Designing a minibinder for a DICT domain-containing protein

A tyrosine on a strand, with nonpolar helix residues nearby, marks this site on a DICT domain-containing protein from Planctomycetota. The binder is a helical minibinder of 63 residues.

Target sequence: MLDKNNIFHDLIVEVRALTESHDPGPLFEDLDVESLDGEYHFTTSRSTLLMMSKVIEDTLKSHKKRCTLYSGFQELSRFKKHRERYAKLAASADQIFVIGVADTPVESIADNVHIRTKNADIIRNNWISIITDKNINISLIAQESTSQKHHEGYVGFYTNSKSLTEKAVNLLIDNDVLSDDPVPGKQTYFNI

Starting binder: MLTKKEVVKELKEKYREKKKEEGLTKEVKEELIEEMKEIIEKKLPNFSDKIILMLIFYLILSN

All structures and changes in binding described here come from computation, and none has been measured. Each design is made from, and compared with, the current lead, which at first is the starting binder. Edits always refer to binder positions.

1. What does F57I+Y58R do in helix 3? Prediction: The effect is negative. Two aromatic side chains give way to a branched one and a charged one. Neither this design nor the starting binder can be placed reliably on the target, so contacts cannot explain the result.

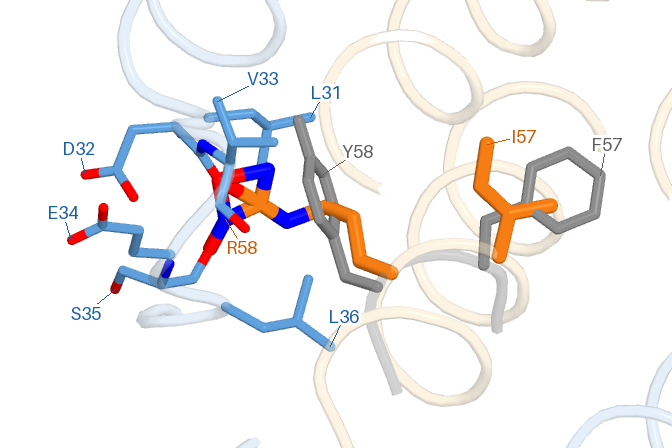
F57I+Y58R near target Leu31, Val33 and Leu36, with the old binder laid onto the new pose, old side chains gray, new ones orange and target residues blue. The close-ups each come from a single predicted structure, whose polar contacts are dashed; only those that persist from model to model count as bonds in the text.

2. How does Y15F+F47R fare? Prediction: The effect is neutral, and the starting binder stays. This design does take a defined position, with Phe15 in helix 1 against target Phe28 and Glu29. Arg47 in helix 3 hydrogen-bonds to target His63 but lies close to target Arg66, where repulsion may offset any gain.

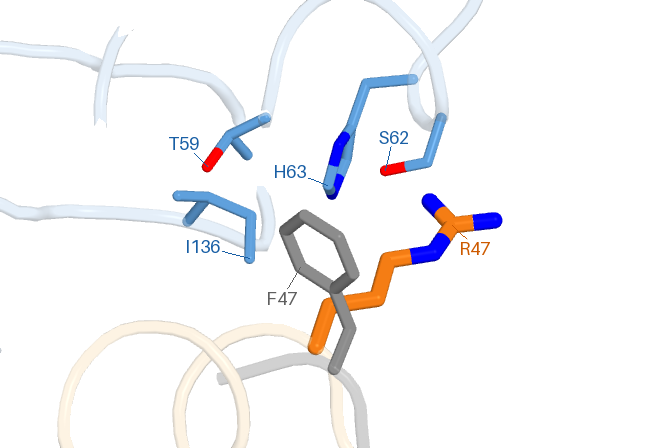
F47R beside target Thr59, Ser62, His63 and Ile136.

3. What follows from F47A+I52F? Prediction: Binding is essentially unchanged, and neither edit is kept. Helix 3 loses a ring at one position and gains one at another, with no dependable pose before or after to interpret.

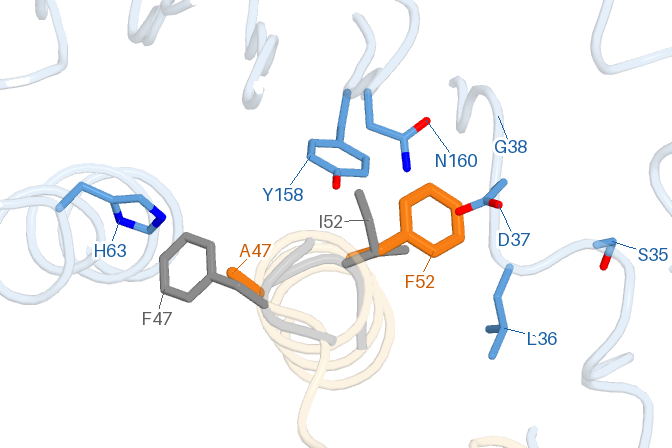
F47A+I52F with target Leu36, His63, Tyr158 and Asn160.

4. What is the effect of M36F+I56L? Prediction: It is positive, and this design becomes the current lead. The binder now has a defined pose, in which Leu56 in helix 3 rests against target Leu31, Leu36 and Tyr40 and makes a backbone hydrogen bond to target Tyr158. Phe36 in helix 2 makes no lasting contact. Leucine plausibly suits this nonpolar patch, but the credit cannot be divided between the edits.

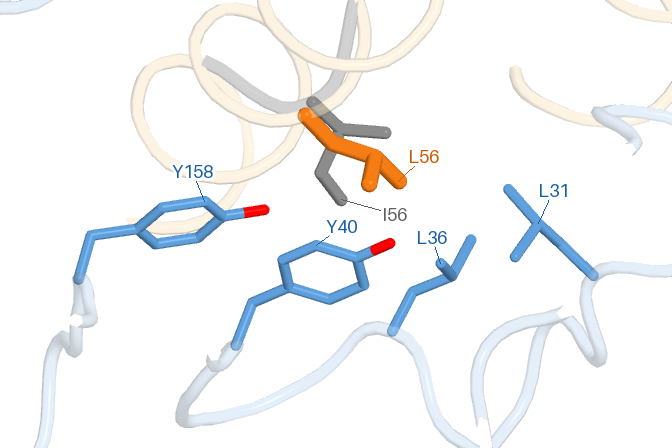
I56L among target Leu31, Leu36, Tyr40 and Tyr158.

5. How does K19H+L56V compare? Prediction: The pair has a negative effect. Lys19 in helix 1 forms a salt bridge with target Glu29 that His19 lacks, although binder Arg16 picks up that partner. The shorter Val56 touches target Leu31, Leu36 and Tyr158 but no longer reaches Tyr40. Either loss could matter.

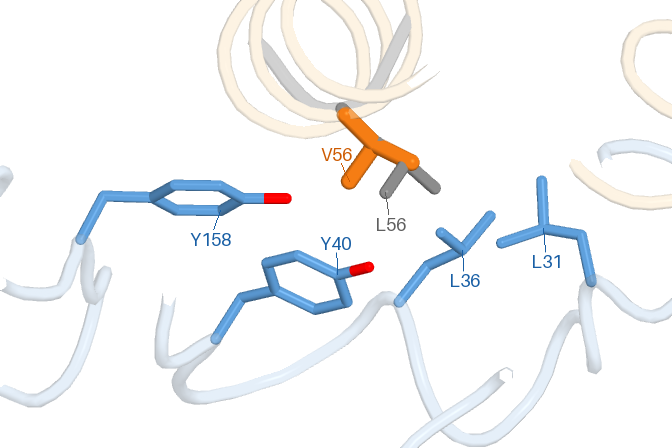
L56V with target Leu31, Leu36, Tyr40 and Tyr158.

6. What happens with L55I in helix 3? Prediction: The effect is negative. Leu55 lies against target Met52, Val55, Ile56 and Tyr158, of which isoleucine keeps only Met52 and Tyr158. The hydrogen bond from binder Ser48 to target Asn160 also disappears. The two side chains are equal in size, so branching next to the backbone probably fits this pocket less well.

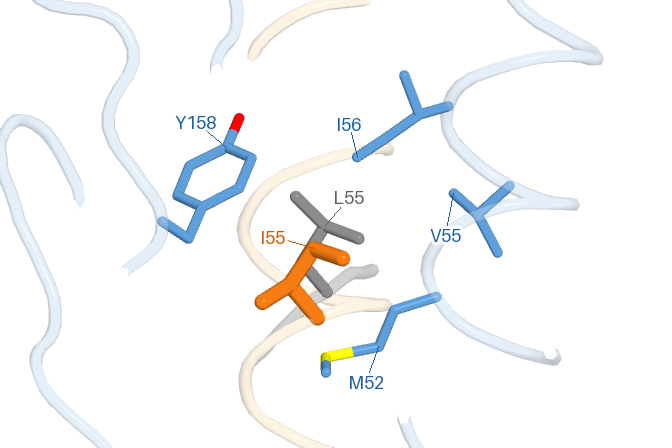
L55I facing target Met52, Val55, Ile56 and Tyr158.

7. What about L55F at the same position? Prediction: The effect is strongly negative. Where leucine gives defined packing against the target, phenylalanine leaves the binder's placement uncertain. The ring may be too bulky for the pocket, though there are no new contacts to confirm this.

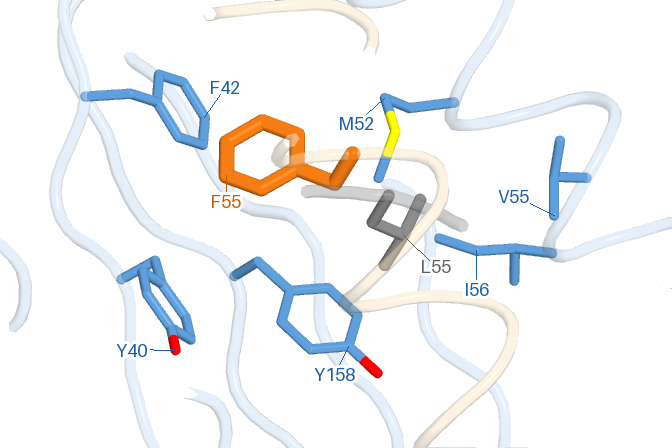
L55F with target Tyr40, Phe42, Met52, Val55, Ile56 and Tyr158.

8. How does L53I affect binding? Prediction: Its effect is negative. Leu53 in helix 3 only grazes target Leu36, and Ile53 has no persistent partner. Binder Leu59 also loses touch with target Tyr40. These small changes explain little, though isoleucine's lower preference for helices may contribute.

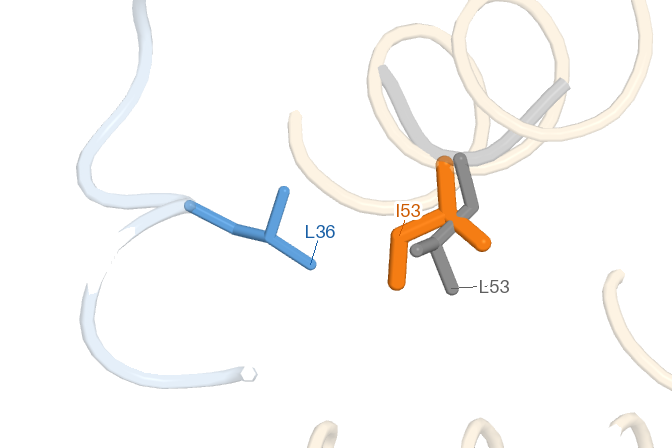
L53I beside target Leu36.

9. What does F47I+I52M bring? Prediction: The effect is positive, and both edits join the current lead. Ile47 meets target Thr59, His63 and Ile136, as phenylalanine does. Met52 retains isoleucine's contacts with target Tyr158 and Asn160, extends to Tyr40, Ile138 and Thr159, and adds a backbone hydrogen bond to Tyr158. Its long, flexible chain may follow the strand surface more closely, but this design does not separate the edits.

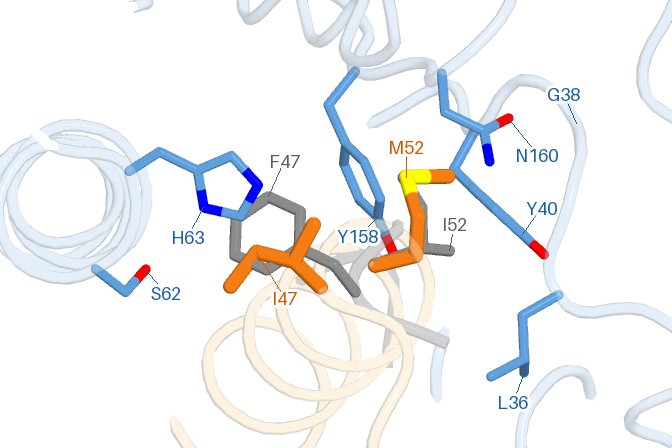
F47I+I52M with target Tyr40, His63, Tyr158 and Asn160.

10. What comes of F57V? Prediction: A positive effect carries Val57 into the current lead. Both side chains touch target Phe28, and the contact changes lie elsewhere. In helix 1, Lys4 gains packing with target Val33 and a salt bridge to Asp37, while Lys12 trades a hydrogen bond to the backbone of target Glu29 for contact with Leu31. Binder Leu59 and Ser62 lose some packing. The smaller residue may let helix 1 settle differently against the target.

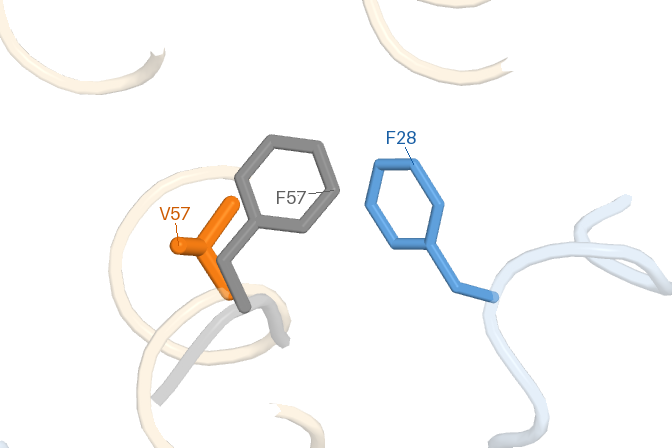
F57V next to target Phe28.

11. Where does F36M+V57M stand? Prediction: Its effect is neutral, so the current lead is retained. Binder Phe36 and Val57 both touch target Phe28 in that lead, and both methionines do likewise. The target's ring seems to accept several kinds of nonpolar partner.

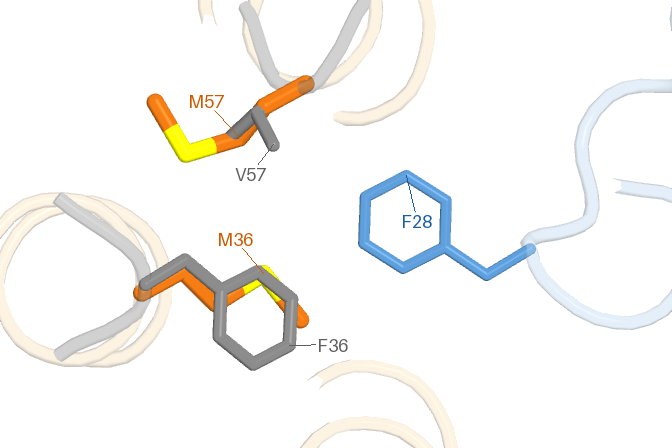
F36M+V57M around target Phe28.

12. What results from E17K+L56I? Prediction: There is no appreciable effect, and neither edit is kept. Position 17 in helix 1 has no stable target contact with either charge. Ile56 keeps target Leu31 and Tyr40 but loses Pro26 and the hydrogen bond to Tyr158, while binder Lys12 regains its bond to target Glu29. Isoleucine appears tolerable here, which cautions against crediting design 4 to Leu56 alone.

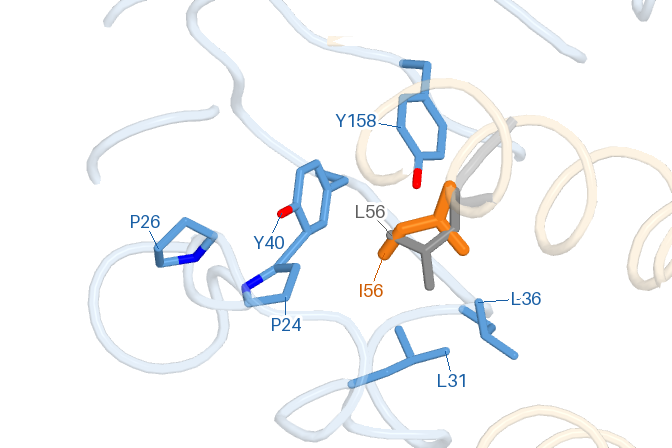
L56I with target Pro26, Leu31, Leu36, Tyr40 and Tyr158.

13. How does M52F+L56I turn out? Prediction: The effect is large and negative. Phe52 keeps most of methionine's partners but loses target Ile138, while Ile56 still contacts target Leu31, Tyr40 and Tyr158. Since L56I is tolerated in design 12, the rigid ring at 52 is the likelier cause, although the combination could be responsible.

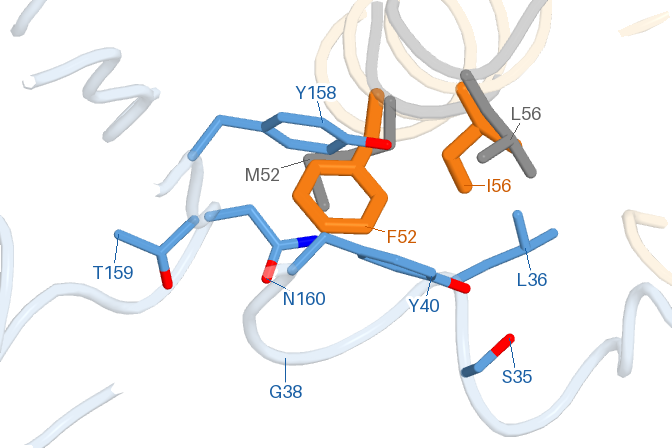
M52F+L56I near target Leu36, Tyr40, Tyr158, Thr159 and Asn160.

14. What does I47F do on its own? Prediction: Restoring phenylalanine has a negative effect. The ring keeps isoleucine's contacts with target Thr59, His63 and Ile136 and adds Leu60, Lys65 and Ile131, so lost packing is not the explanation. It may instead crowd this edge of the site. The result suggests that Ile47 contributes to the gain in design 9.

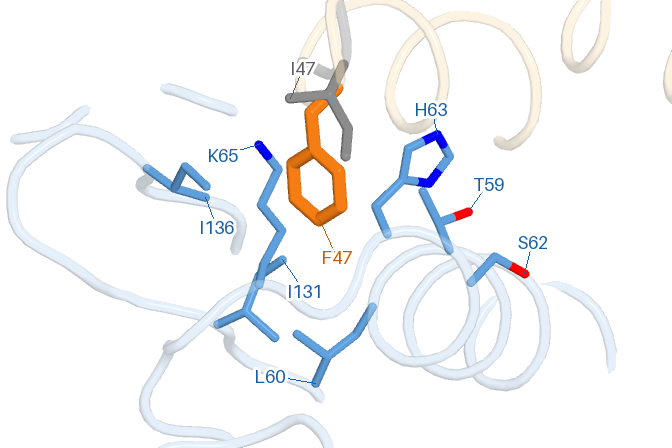
I47F among target Thr59, Leu60, His63, Lys65, Ile131 and Ile136.

15. What is the outcome of F36L+I47M? Prediction: The net effect is neutral, and the current lead stands. Binder Leu36 takes over phenylalanine's contact with target Phe28. Met47 keeps target His63 but gives up Thr59 and Ile136, with no evident cost in this pairing.

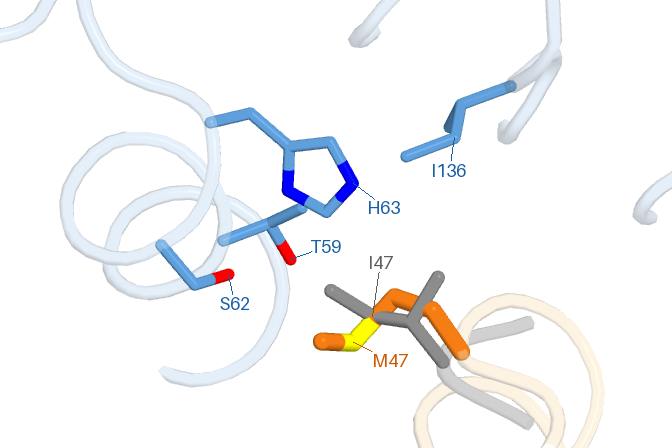
I47M beside target Thr59, Ser62, His63 and Ile136.

The best of the series is design 10, which carries M36F+F47I+I52M+I56L+F57V. It is predicted to bind far better than the starting binder, and its interface is modelled with confidence.

Final binder: MLTKKEVVKELKEKYREKKKEEGLTKEVKEELIEEFKEIIEKKLPNISDKIMLMLLVYLILSN

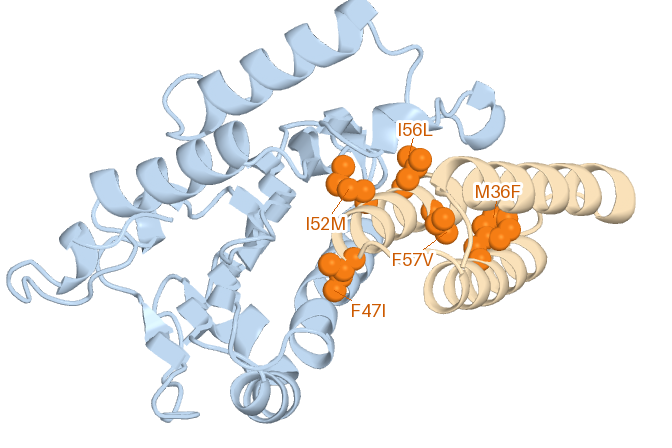
The whole final complex, with the target pale blue, the binder pale orange and side chains that differ from the start as orange spheres.

For this target, the predictions favor a largely nonpolar helix 3 whose positions 52, 55 and 56 gather around target Tyr158. Position 55 prefers leucine, which also reaches target Met52, Val55 and Ile56. Position 52 does best in designs with a flexible methionine that extends to target Ile138. Position 56 suits leucine, or apparently isoleucine, against target Leu31 and Tyr40.

Around that core, the predictions favor isoleucine over phenylalanine at binder position 47, beside target His63, and valine over phenylalanine at 57, beside target Phe28. Methionine seems tolerated at both, and position 36 accepts several nonpolar side chains, though these come from paired edits. Helix 1 supplies complementary charge, with Lys4 facing target Asp37 and Lys19 facing target Glu29, but neither salt bridge is tested alone.

The predictions disfavor phenylalanine at binder positions 47, 55, 57 and probably 52, isoleucine at 53 and 55, and the pairs K19H+L56V and F57I+Y58R. At this site, the shape of a nonpolar side chain appears to matter more than added bulk.